Target, a two-component response regulator from Azorhizobium (possibly a single domain of it): MTAPLIAFIDDDPAIGEAIANFFAAYDYEAAVFNDAETFLASTAIDRADCIITDVRLGGMSGLDLLDRLRARPACPPVIVITAFPQDAIRNRALSAGATAFFLKPLPMDELLTSVMQALAKGFDGTQ

Starting binder, a 113-residue nanobody, numbered sequentially along the chain: QVQLQESGGGLVQAGGSLRLSCAASGNIRRFGVMGWYRQAPGKEREFVAAIAWNGITVYADSVKGRFTISRDNAKNTVYLQMNSLKPEDTAVYYCASGFNRYWGQGTQVTVSS

Computed backbone of the complex, before any changes:
Amino acid sequence: MTAPLIAFIDDDPAIGEAIANFFAAYDYEAAVFNDAETFLASTAIDRADCIITDVRLGGMSGLDLLDRLRARPACPPVIVITAFPQDAIRNRALSAGATAFFLKPLPMDELLTSVMQALAKGFDGTQ
Amino acid sequence: QVQLQESGGGLVQAGGSLRLSCAASGNIRRFGVMGWYRQAPGKEREFVAAIAWNGITVYADSVKGRFTISRDNAKNTVYLQMNSLKPEDTAVYYCASGFNRYWGQGTQVTVSS
């Protein structure tokens, strides 16, 4: 049994470091990726209990990543984040099945709450 | 090794209150997120409430406004104050740490109509 794993995809390494430090304080493990392609090729794709992705990435967008993940037989909760306050982005993310959507700068307490809710719902006694 | 010990369960009439406690001990330096789950006869175990060591709380919709989770970090103890109890709250209540890595033995709560 290991700590819950949060996969975080964002091309800004300073944001990735801050996220990893924040979640470590709550006994979460964080795996940070600079792009969707590296995440998709990693072992974290099969082990993540929650995925947090930025929309704008250097390669595939976070919304394209969300579509790819939701097409898999099993997909953990996916939270989408962005610096861009466009309703179209929010609506596309939620319609594609994102569990939550946040604008940057990230409201860290609300983000933690959403992760706690996502992980609690994923645990329902069947595992 | 982590050990979780629940107490405070019992029989109470509908509308009444109970306070559950969960004392945590072992070789872990802190308990980042602790929570309560419950399992009624014939049902799957369900989430009740969780609290982070910084005080952030999350509640299941079915208990919001009636139950309050709190913690005393100096004692490594988490509490669940259950008010306005209903017969459907009858269950074995389990304390959990590490998002279900460690479980207590459970404490029975029975709410009579």
């Amino acid at each position: 049994m290991t700590a819950p794993l949060i996969a975080f995809i964002d091309d800004d390494p300073a944001i990735g470091e801050a996220i990893a430090n924040f979640f470590a304080a709550y006994d979460y493990e964080a795996a940070v990726f600079n792009d969707a392609e590296t995440f998709l090729a990693s072992t974290a794709i099969d082990r993540a209990d929650c995925i947090i992705t930025d929309v704008r990435l250097g390669g595939m967008s976070g919304l394209d990543l969300l579509d790819r993940l939701r097409a898999r037989p099993a997909c953990p909760p996916v939270i989408v984040i962005t610096a861009f306050p466009q309703d179209a982005i929010r609506n596309r993310a939620l319609s594609a099945g994102a569990t939550a959507f946040f604008l940057k700068p990230l409201p860290m307490d609300e983000l933690l709450t959403s992760v706690m809710q996502a992980l609690a719902k994923g645990f329902d006694g069947t595992q | 090794q982590v050990q979780l010990q629940e107490s405070g369960g019992g029989l109470v009439q509908a509308g009444g209150s109970l306070r559950l406690s969960c004392a945590a001990s072992g070789n872990i330096r802190r308990f980042g997120v602790m929570g309560w789950y419950r399992q009624a006869p014939g049902k799957e175990r369900e989430f009740v409430a969780a609290i982070a060591w910084n005080g952030i709380t999350v509640y299941a919709d079915s208990v919001k406004g009636r139950f309050t989770i709190s913690r005393d970090n100096a004692k490594n103890t988490v509490y669940l104050q259950m008010n306005s109890l209903k017969p459907e709250d009858t269950a074995v209540y389990y304390c959990a740490s590490g998002f279900n890595r460690y479980w207590g033995q459970g404490t029975q709560v029975t709410v009579s109509s």

The starting site combined helical target residues (Tyr26 and the stretch from Asp109 to Ala120) with loop residues at the N-terminus, at Tyr28 and at Phe123. The binder's CDR2 lay against Tyr26 and the helical stretch, its CDR3 reached the loop residues, and its framework residues Tyr37 and Phe47 rested on target Phe123 and Ala120, respectively. All structures and outcomes below were computed with a structural model and, although plausible, have not been checked by experiment. Each mutant was built on the best design so far and compared with it, and all substitutions were in the binder.

Phe31→Tyr, in CDR1, was predicted to be deleterious. Phe31 had no consistent contact with the target, yet the mutant could not be placed with confidence. The contacts did not explain why an added hydroxyl should matter, and the starting design was retained.

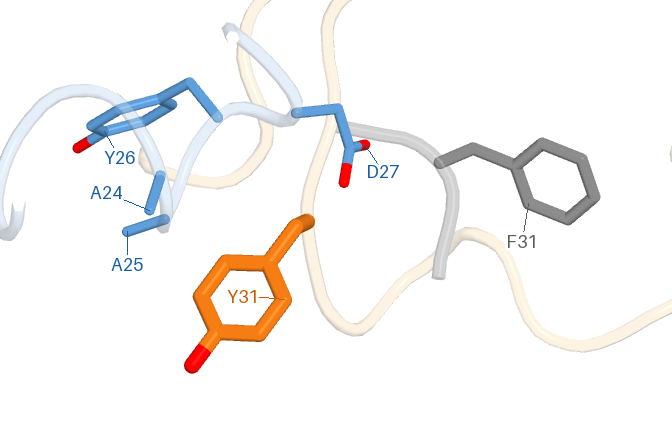
Phe31→Tyr laid onto the earlier pose near target Ala24 to Asp27, with the old side chain gray, the new one orange and target residues blue. Here and below, any dashes link polar atoms that lie close in one sampled model; the text counts only contacts that most of the models share.

The CDR2 mutant Asn54→Asp was inferior by the score. Asn54 had packed against target Tyr26 and hydrogen-bonded to it, whereas no reliable pose emerged with Asp. A negative charge may have been unwelcome near target Asp109 in this arrangement of the complex.

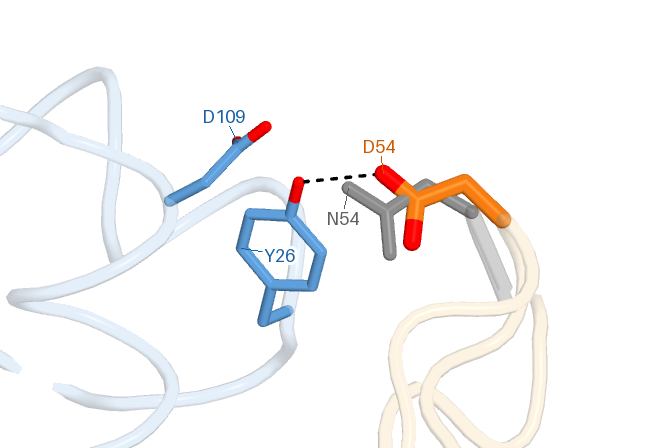
Asn54→Asp with target Tyr26 and Asp109.

In CDR3, Phe99→Leu was predicted to be neutral and was not adopted. Phe99 had lain against target Pro4, Tyr28, Met116 and Leu119. The smaller Leu kept Pro4 and Tyr28 and met Asp27 in place of the other two, suggesting that an aromatic ring was not essential here.

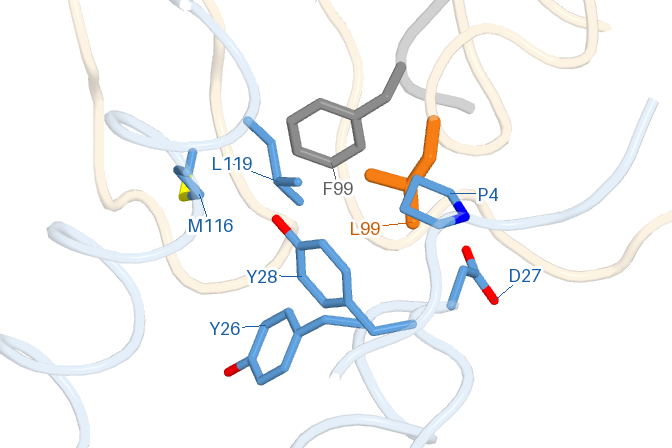
Phe99→Leu among target Pro4, Asp27, Tyr28, Met116 and Leu119.

Arg30→Val in CDR1, combined with Arg101→His in CDR3, was predicted to be deleterious. Arg30 had only grazed target Asp27, while Arg101 had packed on target Met1 and Thr2. The mutant's placement was uncertain. Removing two long, positively charged side chains may have suited this acidic target poorly, but their effects could not be separated.

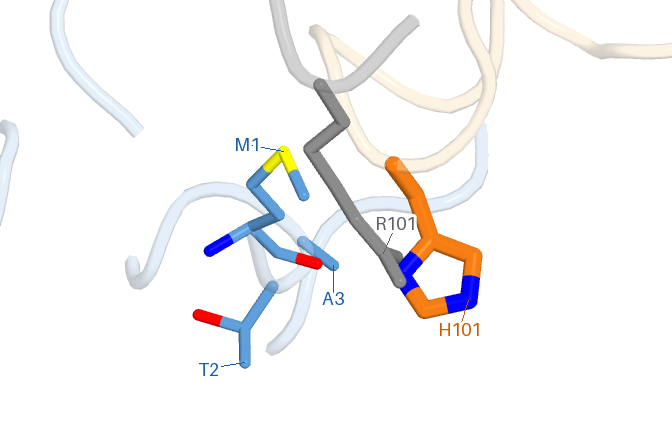
Arg101→His beside target Met1, Thr2 and Ala3.

The pair Gly32→Ile (CDR1) and Ile56→Phe (CDR2) gave a mutant that was inferior by the score. Gly32 had lightly touched target Tyr26, and Ile56 had rested on target Asp109 and Leu112. Both substitutions added bulk, and either could have caused crowding, although the model offered no dependable pose in which to check.

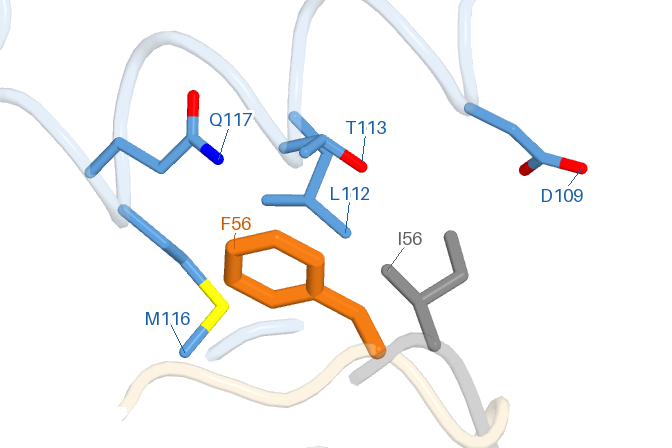
Ile56→Phe near target Asp109, Leu112 and Thr113.

A deleterious effect was predicted for Ile51→Met in CDR2. Ile51 had made only marginal contact with target Met116, and the mutant had no well-defined position on the target. The β-branched residue may have mattered more for supporting CDR2 than for any direct contact.

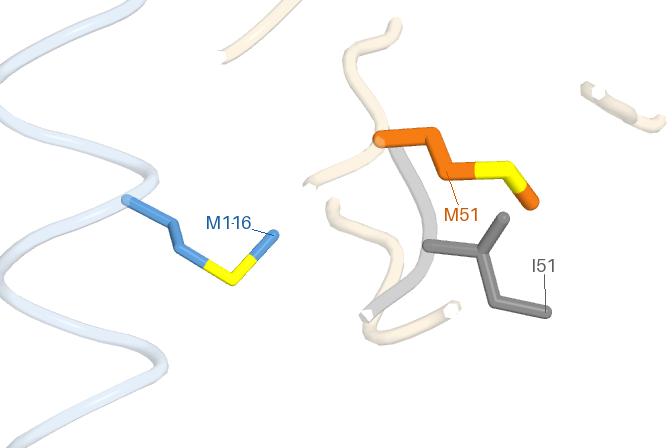
Ile51→Met with target Met116.

Together, the CDR2 substitutions Ala50→Gly and Val58→Trp were predicted to be strongly deleterious. Ala50 had brushed target Met116, and Val58 had packed on target Met116 and Gln117. The complex could no longer be modelled confidently. An indole may have been too large to lie against the helix, or glycine may have loosened the binder's backbone.

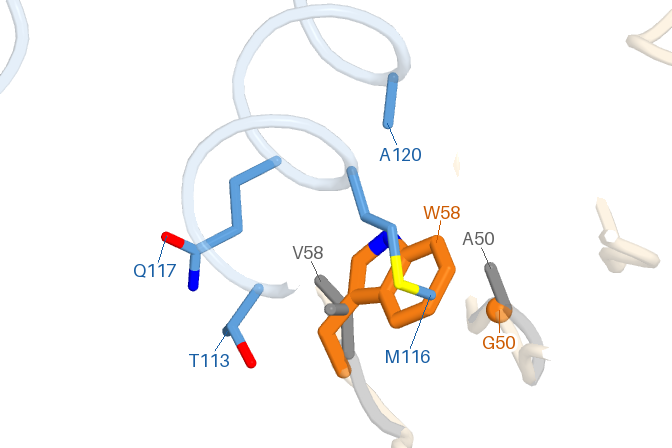
Val58→Trp and Ala50→Gly laid onto the earlier pose, facing target Thr113, Met116, Gln117 and Ala120.

By the score, the CDR1 mutant Val33→Tyr was inferior. Val33 had sat just within reach of target Tyr26, Tyr28 and Met116. A larger residue might have closed that gap, but no trustworthy pose was obtained, suggesting too little room for a ring.

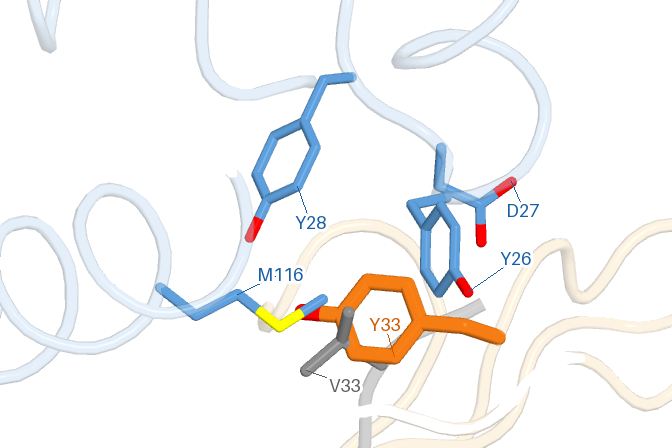
Val33→Tyr near target Tyr26, Tyr28 and Met116.

Asn54→Phe was predicted to be deleterious, and the starting design remained the best design so far. The CDR2 amide had hydrogen-bonded to target Tyr26, which a phenyl side chain cannot do. The mutant's pose was unresolved, consistent with a preference for a small polar residue at this position.

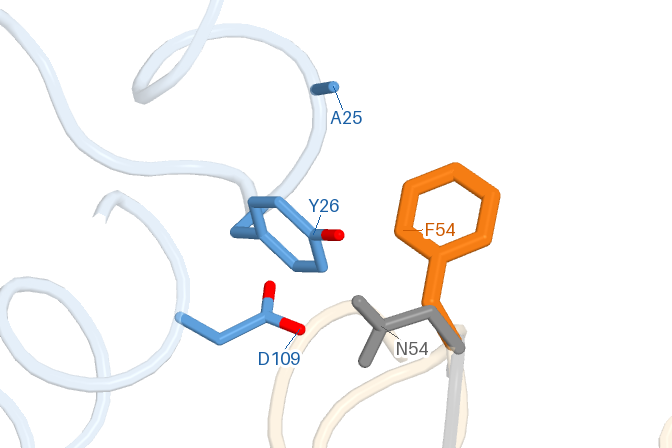
Asn54→Phe laid onto the earlier pose beside target Ala25, Tyr26 and Asp109.

Asn100→Thr, in CDR3, was predicted to be beneficial, and this mutant became the best design so far. Both residues packed on target Phe123, so the gain did not come from a new partner at this position. Threonine's methyl group may have suited the aromatic ring better than an amide, or its β-branching may have steadied the loop.

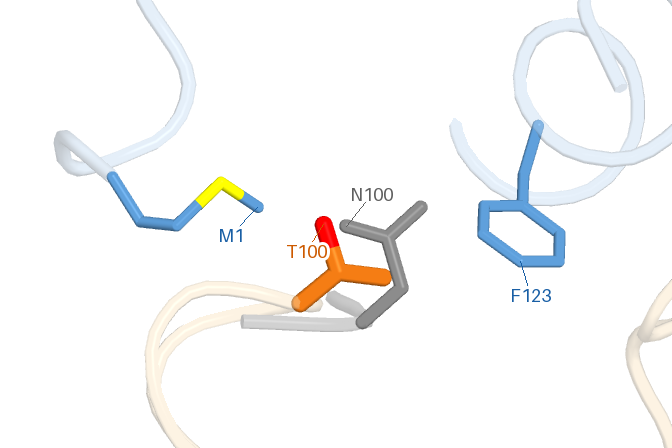
Asn100→Thr with target Met1 and Phe123.

On the Thr100 background, the CDR1 mutant carrying Gly32→Lys and Val33→Ile was far inferior by the score. In its parent, the backbone of Gly32 hydrogen-bonded to target Asp27, and Val33 packed on target Tyr26 and Tyr28. The mutant could not be positioned reliably. Although lysine might have complemented Asp27, this stretch seemed to lie too close to the target for one or both enlargements.

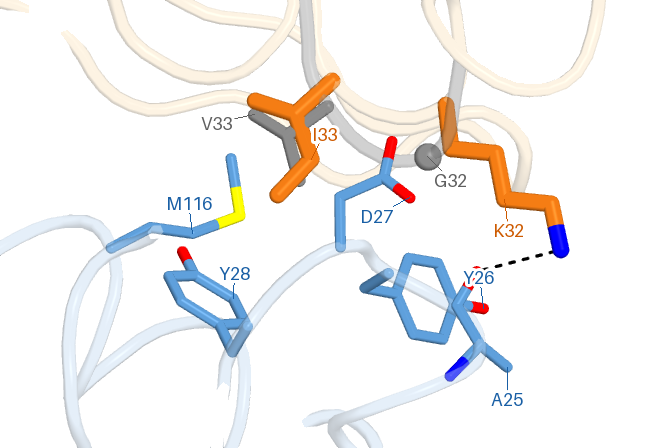
Gly32→Lys and Val33→Ile facing target Tyr26, Asp27 and Tyr28.

For Phe99→Ile, the predicted effect was deleterious, and the substitution was not kept. In the Thr100 design, Phe99 packed on target Pro4, Leu119 and Phe123, whereas Ile99 only skimmed target Thr2, Ala3 and Asp27. Binder Arg45 and Thr100 also lost their packing on Phe123. The shorter side chain apparently left that hydrophobic patch poorly covered.

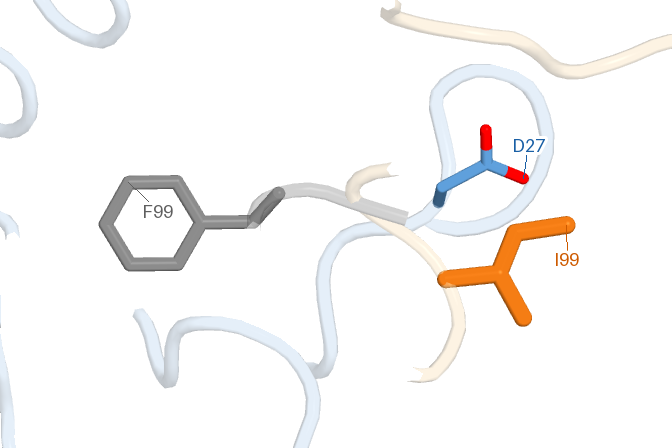
Phe99→Ile near target Asp27, with the old binder laid onto the new pose.

Combining Gly98→Leu with Phe99→Ile in CDR3 was predicted to be strongly beneficial, and both were carried forward. Gly98 had scarcely touched target Pro4 and Asp27. In a shifted pose, Leu98 packed on target Ala120 and Phe123, while Ile99 settled on target Asp27 and Tyr28, away from the patch Phe99 had covered. Binder Tyr37 gained a hydrogen bond to the backbone of target Ala120, and binder Trp53 gained one to the backbone of target Ala25 and packed on Tyr26. Binder Arg45, Asn54 and Ile56 gave up contacts with target Phe123, Asp109 and Thr113, respectively. Since Ile99 alone had been deleterious, Leu98 made the difference, probably by restoring hydrophobic cover on Phe123. Leu98 was not tested without Ile99.

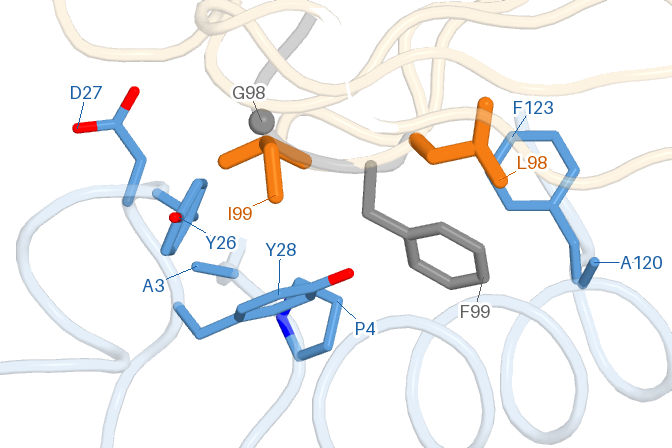
Gly98→Leu and Phe99→Ile with target Asp27, Tyr28, Ala120 and Phe123.

Arg101→Gly was predicted to be highly deleterious. In the shifted pose, this CDR3 arginine packed on target Met1 and Phe123, hydrogen-bonded to the backbone of target Thr2, formed a salt bridge with target Asp49 and made a backbone-to-backbone hydrogen bond with target Thr126. Glycine retained only a faint contact with Phe123. The arginine thus appeared to tie the binder to both ends of the target chain.

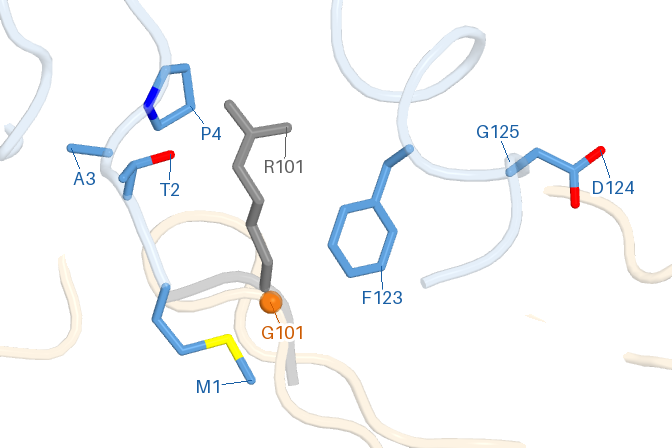
Arg101→Gly among target Met1, Thr2, Pro4 and Phe123.

The mutant Ile99→Trp was markedly inferior by the score. Ile99 had packed on target Asp27 and Tyr28. Trp99 packed on Pro4 and Asp27 and hydrogen-bonded to the latter, and binder Ile56 regained target Thr113. However, binder Trp53 lost its hydrogen bond to target Ala25, and binder Ala96 and Leu98 came away from target Phe123 and Ala120, respectively. The large ring probably displaced the binder, at a cost exceeding the local gains.

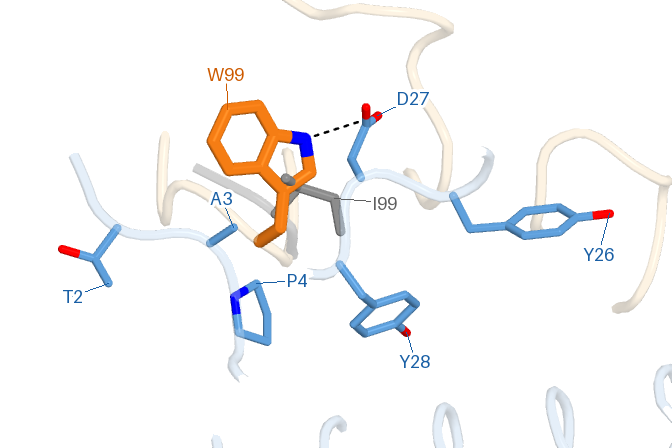
Ile99→Trp near target Pro4, Asp27 and Tyr28.

A strongly deleterious effect was predicted for Ala52→Gly in CDR2. Ala52 had packed on target Tyr26 and Met116, and without its methyl group the model found no convincing pose. The substitution may have left a cavity between those residues or made the loop too flexible.

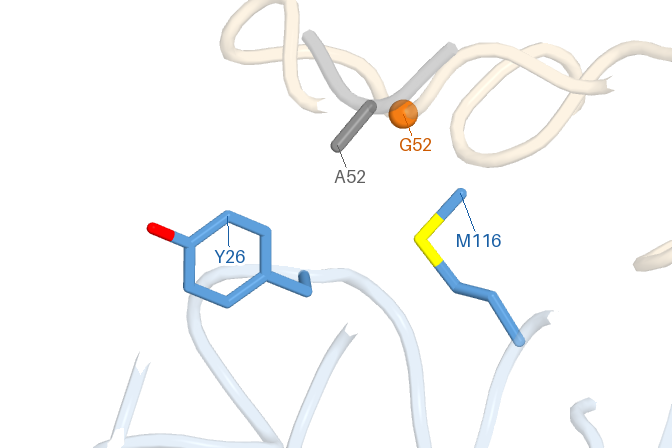
Ala52→Gly with target Tyr26 and Met116.

Asn54→Asp, made this time on the design carrying Leu98, Ile99 and Thr100, was superior by the score and was retained. Like Asn54, Asp54 packed on target Tyr26 and hydrogen-bonded to it, possibly with the carboxylate as the better acceptor. The same substitution had been deleterious in the starting design. The intervening shift had broken the contact between binder residue 54 and target Asp109, which may have eased charge repulsion.

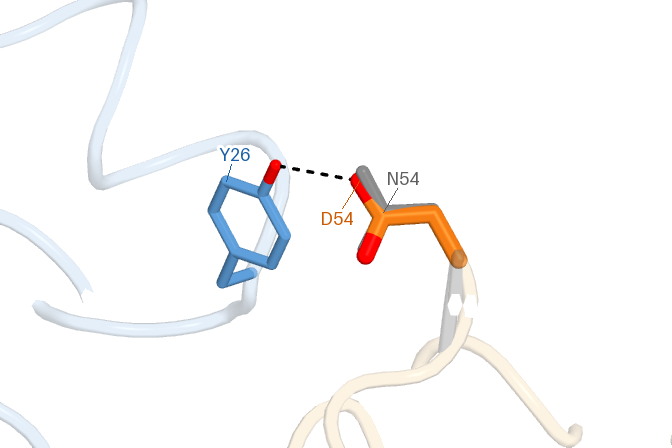
Asn54→Asp against target Tyr26.

Arg101→Asn was predicted to be severely deleterious and was not adopted. The short, neutral amide could not reproduce arginine's salt bridge to target Asp49 and probably lacked the reach to pack on target Met1 and Phe123. The mutant's pose was indeterminate, and the outcome agreed with that of glycine at this position.

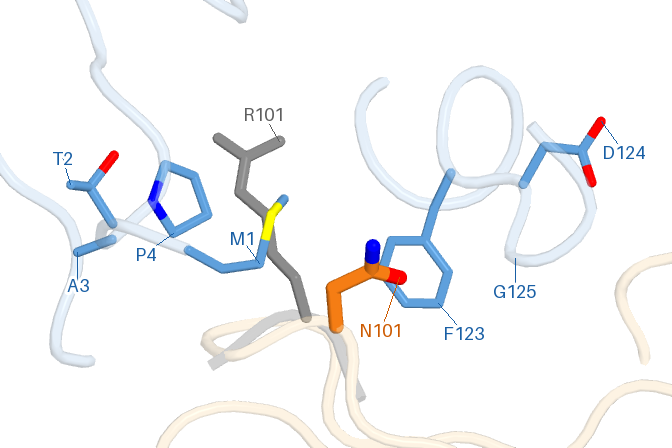
Arg101→Asn near target Met1, Thr2, Pro4 and Phe123.

The best design overall carried Asn54→Asp, Gly98→Leu, Phe99→Ile and Asn100→Thr. It was far superior to the starting design by the score, and its interface was predicted with confidence.

Final binder: QVQLQESGGGLVQAGGSLRLSCAASGNIRRFGVMGWYRQAPGKEREFVAAIAWDGITVYADSVKGRFTISRDNAKNTVYLQMNSLKPEDTAVYYCASLITRYWGQGTQVTVSS

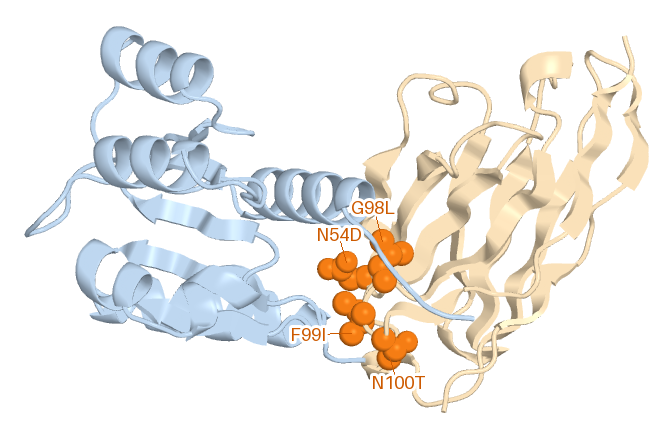
The final complex, with the target pale blue, the binder pale orange and the side chains that differ from the start as orange spheres.

For this target, the predictions favored hydrophobic cover of Ala120 and Phe123, supplied by binder Leu98 together with Tyr37, Phe47, Ala96 and Trp103. Alongside Leu98, they favored a medium-sized aliphatic residue at binder position 99, against target Asp27 and Tyr28, and Thr was preferred to Asn at 100 before the pose shifted. Position 101 called for the length and positive charge of arginine, which reached the target's N-terminus and Asp49, while binder residues 101 to 104 held the C-terminal tail, largely through backbone hydrogen bonds. Around target Tyr26, the favored arrangement was Ala52 for close packing, Trp53 for packing and a hydrogen bond to target Ala25, and a small hydrogen-bonding residue at 54, with Asp preferred only in the shifted pose. Compact side chains sufficed at binder Gly32 and Val33, facing target Asp27 and Tyr28, and at Ile56 and Val58, along the helix bearing target Leu112 to Met116. The predictions disfavored mutants with added bulk at those four positions, though most were tested in pairs, as well as Phe at 54, Trp at 99, Ile at 99 without Leu98, and any tested shortening of Ala52 or Arg101.